# Changing a nanobody against a bacterial acyl carrier protein

Target, an acyl carrier protein associated with serine palmitoyltransferase: MHEYQIILQALNEILQPFVTRGQAVNEDTDLVADLGLDSLKVMKILESVEDRFDISIPLNVLPDVRTVKDFALQIQKLNEDG

Starting nanobody, numbered sequentially along its chain: QVQLQESGGGLVQAGGSLRLSCAASGTFDIIYYAGWYRQAPGKERELVASIRGFYRINYADSVKGRFTISRDNAKNTVYLQMNSLKPEDTAVYYCAVEILYLGPGLTIYSYWGQGTQVTVSS

Computed backbone of the complex, before any changes:
């Protein structure tokens, strides 16, 4: 399994508790607009990602994160740098 | 805009305790990062304690076991409990936060408080 696909699978697992049952989630899904997340849920997701991958997400990159794919790519970049 | 109000500083004898508070007010969604920093005369500002998210806490080695950072999300307030204070803890203490805003995407802004003086006497 490619590193990106491993990251994407882990990210999807982290997202599942916050997704409405039966709602489709794919790489193009917008984290805020499509999933209807509030700020508390976003904070929980960010914390879970940082714990799962043992990273600290630079908060200045978050505006570039719109979709599930965007997030997975940022995680991949942070893992490669770290 | 967000305003930060620090309180709880003052003069205390060595061995004593103080609790600093940093209350955030204004229009915002959630505090994601909060840190307490201090600057003694003639020294650079240094991190004392931080909390990232709900549980990711970090302390400077010089305060471990004596200071505790916590947060109250309902009040948008961050605390620093300072126990077993020493004269070398004397400094201006600053609260800093990074606030997450939800819009079409995710936006982060940083804010600093004005500082509160802590003086620990022998």
């Amino acid at each position: 399994m490619h590193e990106y696909q491993i990251i994407l699978q882990a990210l999807n697992e982290i997202l599942q508790p916050f997704v409405t049952r039966g709602q489709a989630v794919n790489e193009d899904t917008d984290l805020v607009a499509d999933l209807g997340l509030d700020s508390l849920k976003v904070m929980k997701i960010l914390e879970s990602v940082e714990d799962r991958f043992d990273i600290s997400i630079p908060l200045n990159v978050l505006p570039d994160v719109r979709t599930v794919k965007d997030f997975a790519l940022q995680i991949q970049k942070l893992n490669e740098d770290g | 805009q967000v305003q930060l109000q620090e309180s709880g500083g003052g003069l205390v004898q060595a061995g004593g305790s103080l609790r600093l508070s940093c209350a955030a007010s204004g229009t915002f969604d959630i505090i994601y990062y909060a840190g307490w920093y201090r600057q003694a005369p003639g020294k650079e500002r240094e991190l004392v304690a931080s909390i990232r998210g709900f549980y990711r806490i970090n302390y400077a080695d010089s305060v471990k076991g004596r200071f505790t950072i916590s947060r109250d999300n309902a009040k948008n307030t961050v605390y620093l409990q300072m126990n077993s204070l020493k004269p070398e803890d004397t400094a201006v203490y600053y609260c800093a936060v990074e606030i997450l805003y939800l819009g079409p995407g995710l936006t982060i802004y940083s804010y600093w408080g004005q500082g509160t003086q802590v003086t620990v006497s022998s």

All structures and binding effects here are computed estimates that experiments would have to confirm.

## Round 1: D29->N, L102->K

The binder's D29, in CDR1, rests against target S39, while L102, in CDR3, lies on target D38, S39 and V42. What happens when they become asparagine and lysine?

The predicted effect is negative, and the variant cannot be placed reliably on the target. Lysine may suit the nonpolar V42 poorly, though either change could be responsible.

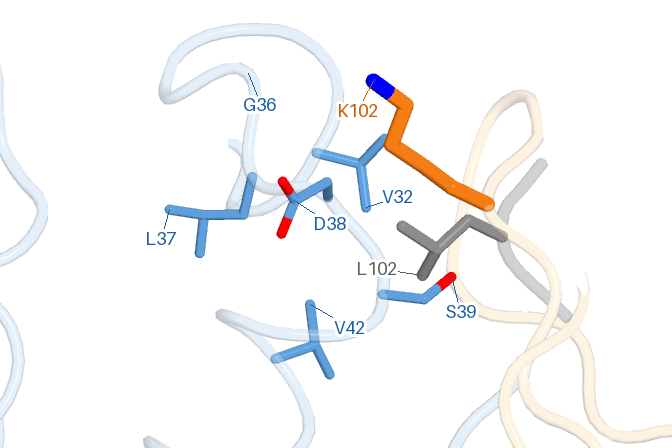
L102->K near target D38, S39 and V42, with the old side chain gray, the new one orange and target residues blue. The close-ups each come from a single predicted structure, whose polar contacts are dashed; the text follows the consensus of the predictions, so the two can differ.

## Round 2: Y32->V, R52->I, E98->N, L106->Y

Binder Y32 contacts target M43, L46 and L59 and hydrogen-bonds to E50, while R52 forms a salt bridge with that glutamate. E98 touches target L59, and L106 meets target V32, V42 and L62. How does replacing them all play out?

Predicted affinity decreases sharply, with no dependable binding mode. Valine and isoleucine cannot supply the polar bonds to target E50, a plausible cause among several.

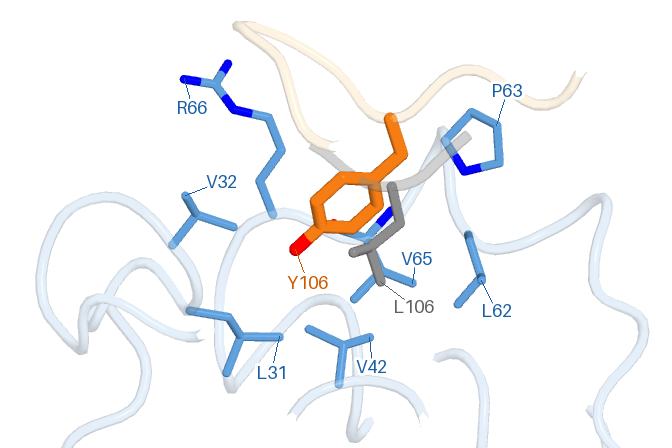
L106->Y with target V32, V42 and L62.

## Round 3: L102->V

Binder L102 covers target D38, S39 and V42. What does a shorter nonpolar side chain do here?

The variant is expected to be a stronger binder and becomes the best design so far. V102 keeps those contacts and adds target V32, suggesting that its compact, branched shape fits more snugly.

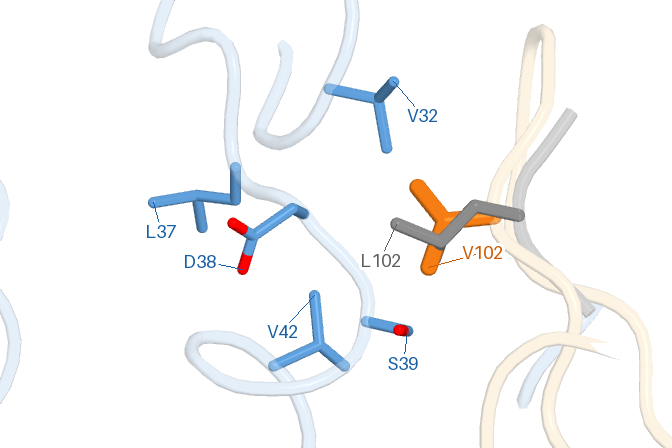
L102->V with target V32, D38, S39 and V42.

## Round 4: R52->K, G53->P, F54->Q, R56->I

In CDR2, R52 and R56 both form salt bridges with target E50. G53 grazes target M43 and E47, and F54 lies against target L40, M43 and E47. How does the loop respond to these replacements?

It underperforms badly in silico, and its position on the target is uncertain. Lysine preserves a positive charge, but losing the aromatic ring or constraining the backbone with proline could each be costly.

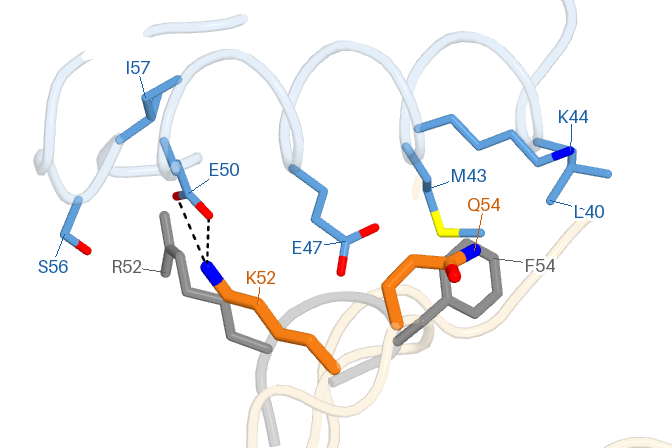
R52->K and F54->Q with target L40, M43, E47 and E50.

## Round 5: V102->R

Binder V102 sits among target V32, D38, S39 and V42. What does arginine do beside this mix of acidic, polar and nonpolar residues?

The change is predicted to diminish binding, and no convincing complex emerges. Together with the earlier lysine, this suggests that the site prefers compact nonpolar packing to a long positive side chain, despite target D38.

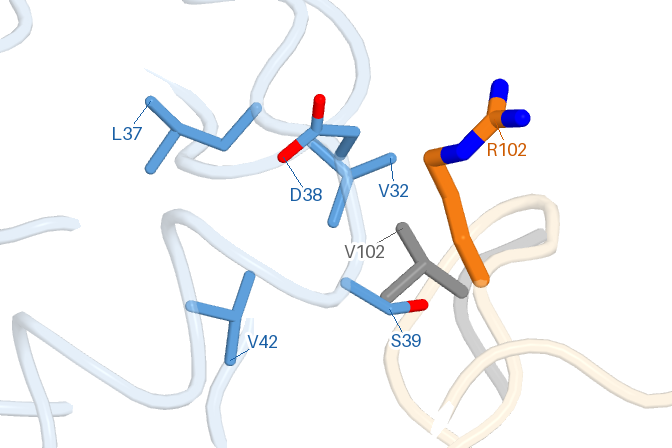
V102->R with target V32, D38 and V42.

## Round 6: R52->Q, G53->F, L106->D

Binder R52 bonds to target E50 and the I57 backbone, G53 skims target M43 and E47, and L106 contacts target V42 and L62. What follows from glutamine, phenylalanine and aspartate at these positions?

The result is expected to be a much weaker binder, without a trustworthy placement. Likely liabilities include the missing salt bridge, crowding at position 53 and a charge facing a hydrophobic patch.

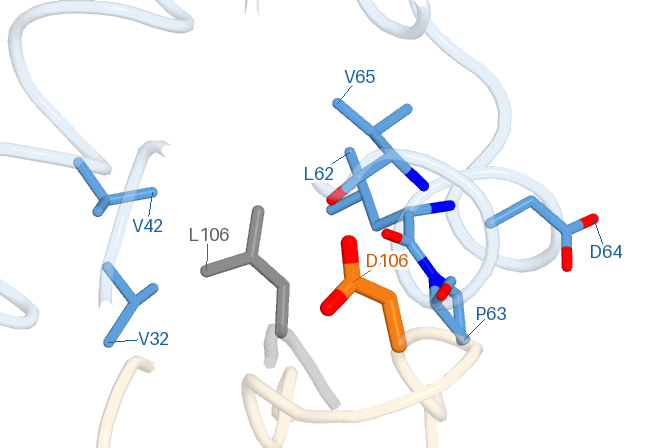
L106->D, overlaid on the earlier design's pose, with target V32, V42 and L62.

## Round 7: I30->Y

In CDR1, I30 nestles against target S39, L40 and M43. How does an aromatic ring compare?

Predicted affinity decreases. Y30 retains only the contact with target M43, so the long ring probably follows this surface less closely than branched isoleucine does.

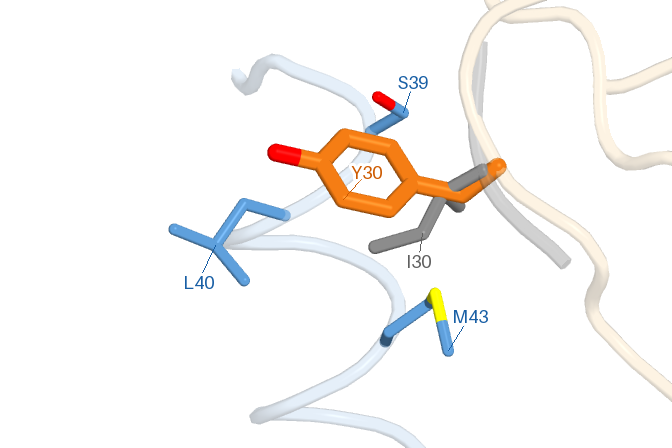
I30->Y with target S39, L40 and M43.

## Round 8: L106->I, I108->M

In CDR3, L106 contacts target V42 and L62, and I108 contacts target L59 and L62. Does it matter which nonpolar shapes sit here?

The pair is predicted to boost binding greatly, and both changes are carried forward. I106 also reaches target V32, while M108 keeps its predecessor's partners. Elsewhere, binder Y32 leaves target L59, settles against E50 and gains hydrogen bonds to the backbone of L46 and E47. The interface may be seating better as a whole, though neither change can be credited alone.

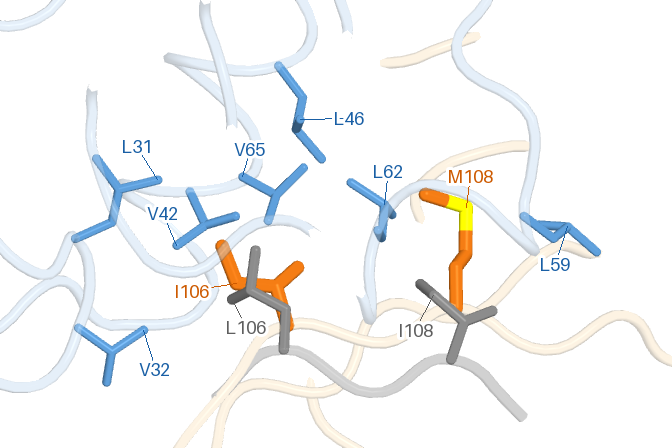
L106->I and I108->M with target V32, V42, L59 and L62.

## Round 9: Y55->H, R56->L, P104->E

Binder Y55 and P104 use their backbones to hydrogen-bond to target E47 and R66, respectively. R56 forms a salt bridge with target E50 and bonds to the I55 backbone. What is the net effect of replacing them?

The variant outperforms in silico and becomes the best design so far. H55 keeps the backbone bond, and L56 lies along target E47, E50 and D51. However, E104 only brushes target V32 and R66, and binder F54 stops packing against E47. Broader packing by leucine may offset the lost salt bridge, which appears dispensable in this combination.

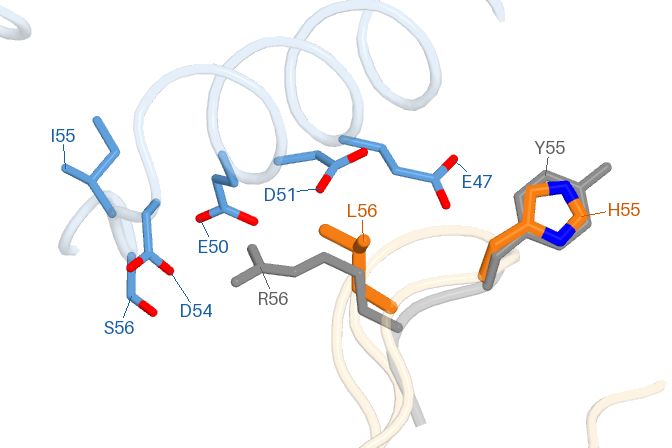
R56->L and Y55->H with target E47, E50 and D51.

## Round 10: D29->Y, I31->L, G53->I, G103->D

Binder D29 touches target S39. The others make only glancing contact with the target: I31 with M43, G53 with M43 and E47, and G103 with V32. How much freedom do these positions offer?

The predicted effect is strongly negative, leaving no reliable model of the complex. The contacts do not identify a cause, although glycine may permit a close approach or loop shape that larger residues prevent.

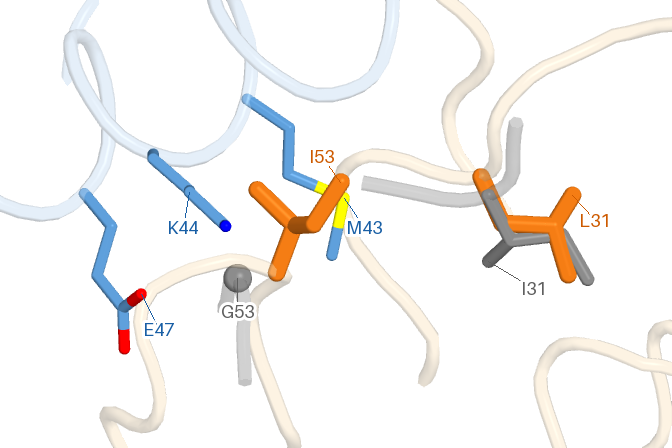
G53->I and I31->L, overlaid on the earlier design's pose, with target M43, K44 and E47.

## Round 11: R52->H, G53->R

Binder R52 contacts target S56 and pairs with E50, while G53 lies near target M43 and E47. What if arginine moves along a position and histidine takes its place?

Predicted affinity decreases steeply, and the binding mode is unresolved. Histidine is shorter and usually uncharged, and arginine at position 53 may lack the room or direction to restore the salt bridge.

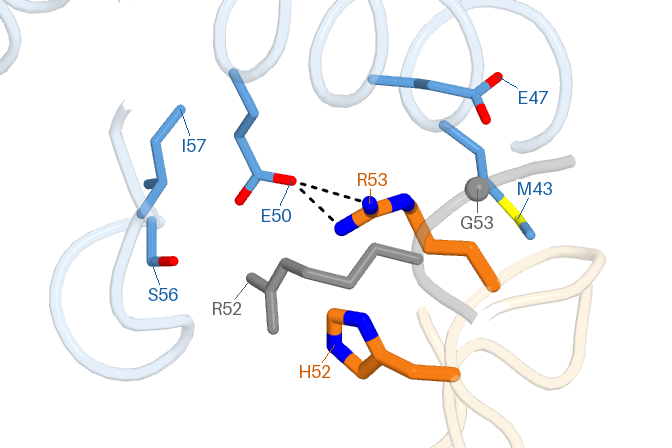
G53->R and R52->H with target M43, E47 and E50.

## Round 12: I31->L, R52->S

Binder I31 has only a faint contact with target M43, and R52 engages target E50 and S56. How do leucine and serine fare?

This variant is expected to be a far weaker binder, with no credible placement. Losing arginine's reach and charge is the likelier cause, as every variant lacking R52 has fared similarly, but I31->L may contribute.

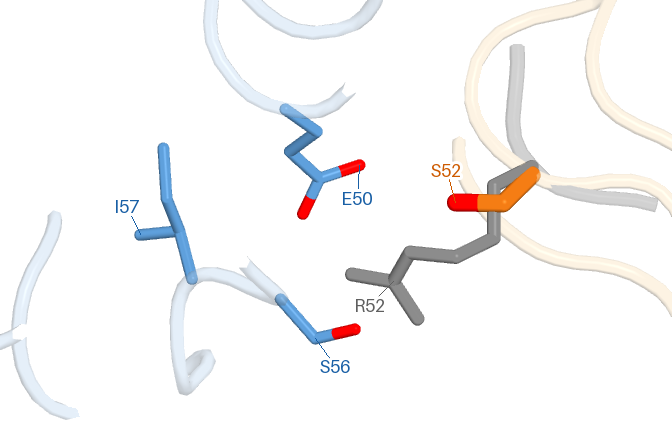
R52->S, overlaid on the earlier design's pose, with target E50, S56 and I57.

## Round 13: G105->R

In CDR3, G105 just brushes target V32 and R66. What does a long, charged side chain change?

Predicted affinity stays about the same, so G105 remains. R105 hydrogen-bonds to the backbone of target P63, and binder T107 settles against that proline, but binder R52 loses contact with target S56. These shifts may cancel out.

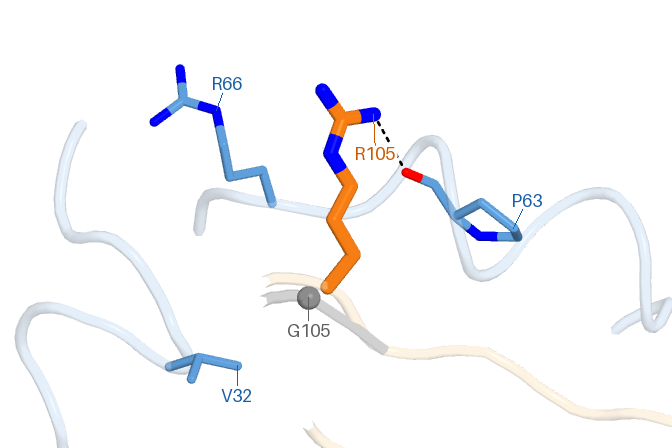
G105->R with target V32, P63 and R66.

## Round 14: Y101->E, G103->T, T107->Y, S110->E

In CDR3, Y101 has no lasting target contact, while G103, T107 and S110 lightly touch target V32, P63 and L59, respectively. What comes of changing these peripheral residues?

The predicted effect is positive, and the whole set joins the best design so far. Y107 now rests on target P63, while E101, T103 and E110 only graze the target. Aromatic rings often stack well on proline, making Y107 a plausible but unproven source of the gain.

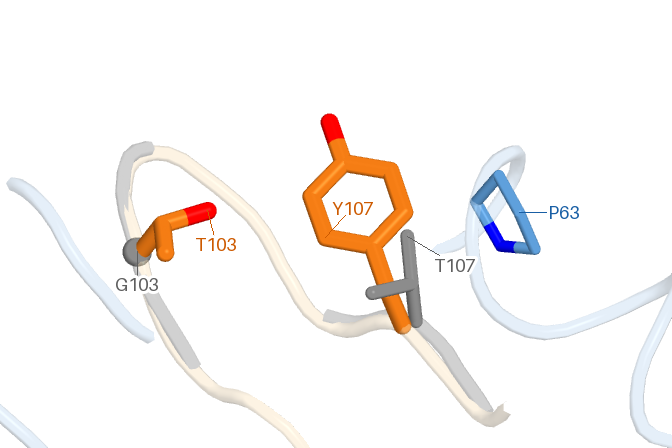
T107->Y and G103->T with target P63.

## Round 15: Y32->F

Binder Y32 lies against target M43, L46, E47 and E50, hydrogen-bonding to E50 and to the backbone of L46 and E47. What happens without its hydroxyl?

The variant underperforms in silico. F32 still contacts target M43, L46 and E50, but the hydrogen bonds vanish, and binder R52 and L56 no longer pack against E50. The hydroxyl probably helps organize this region.

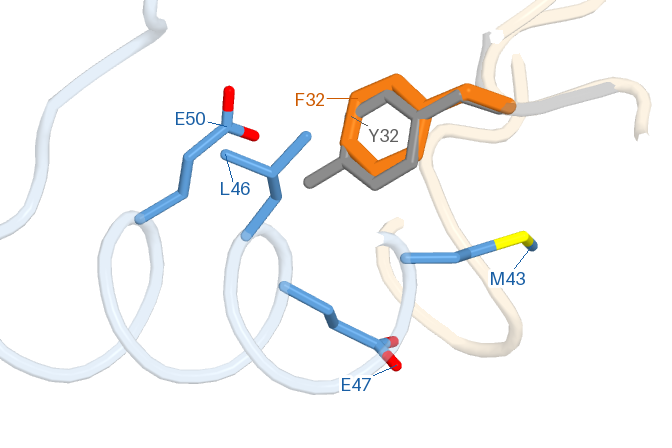
Y32->F with target M43, L46, E47 and E50.

## Round 16: R52->T, F54->Y, L56->A, I106->T

Binder R52 pairs with target E50, and F54 covers target L40 and M43. L56 runs along target E47, E50 and D51, while I106 meets target V32, V42 and L62. How do these replacements fare together?

They are predicted to diminish binding severely, and the complex cannot be modelled with confidence. Loss of the salt bridge and reduced nonpolar packing are both plausible reasons.

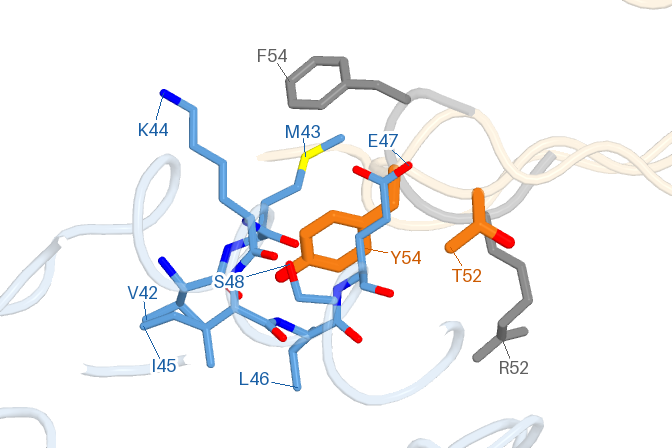
F54->Y and R52->T, overlaid on the earlier design's pose, with target M43, L46 and E47.

## The overall best design

The best design comes from round 14 and carries Y55->H, R56->L, Y101->E, L102->V, G103->T, P104->E, L106->I, T107->Y, I108->M and S110->E. It has a confidently modelled interface and is expected to be a much stronger binder than the starting nanobody.

Final sequence: QVQLQESGGGLVQAGGSLRLSCAASGTFDIIYYAGWYRQAPGKERELVASIRGFHLINYADSVKGRFTISRDNAKNTVYLQMNSLKPEDTAVYYCAVEILEVTEGIYMYEYWGQGTQVTVSS

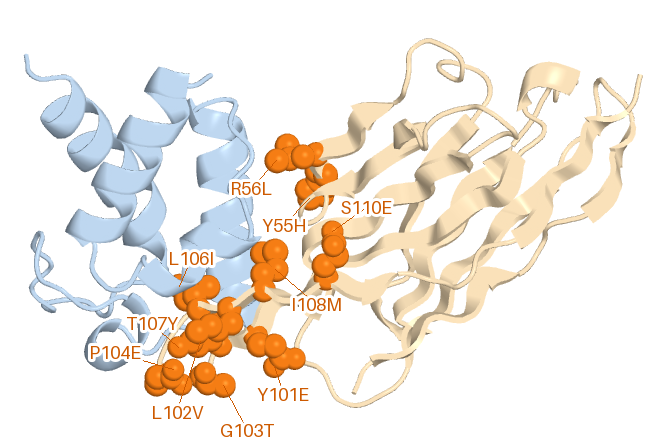
The final complex, with the target pale blue, the binder pale orange and side chains that differ from the start as orange spheres.

## What this target wants from a binder

Around target E47 and E50, the predictions favor well-placed polar groups: binder Y32 with its hydroxyl, R52 with its salt bridge, and hydrogen bonds from H55 and the F54 backbone. Position 56 can be nonpolar.

Across target V32, L40, V42, M43, L59 and L62, they favor closely fitting hydrophobic side chains: binder I30, F54, L100, V102, I106 and M108. Binder Y107 extends this surface onto target P63.

The predictions argue against long positive residues at binder position 102, tyrosine at 30 and phenylalanine at 32. They also discourage replacing R52 or G53, or putting tyrosine, aspartate or threonine at 106, though those changes appear only alongside others.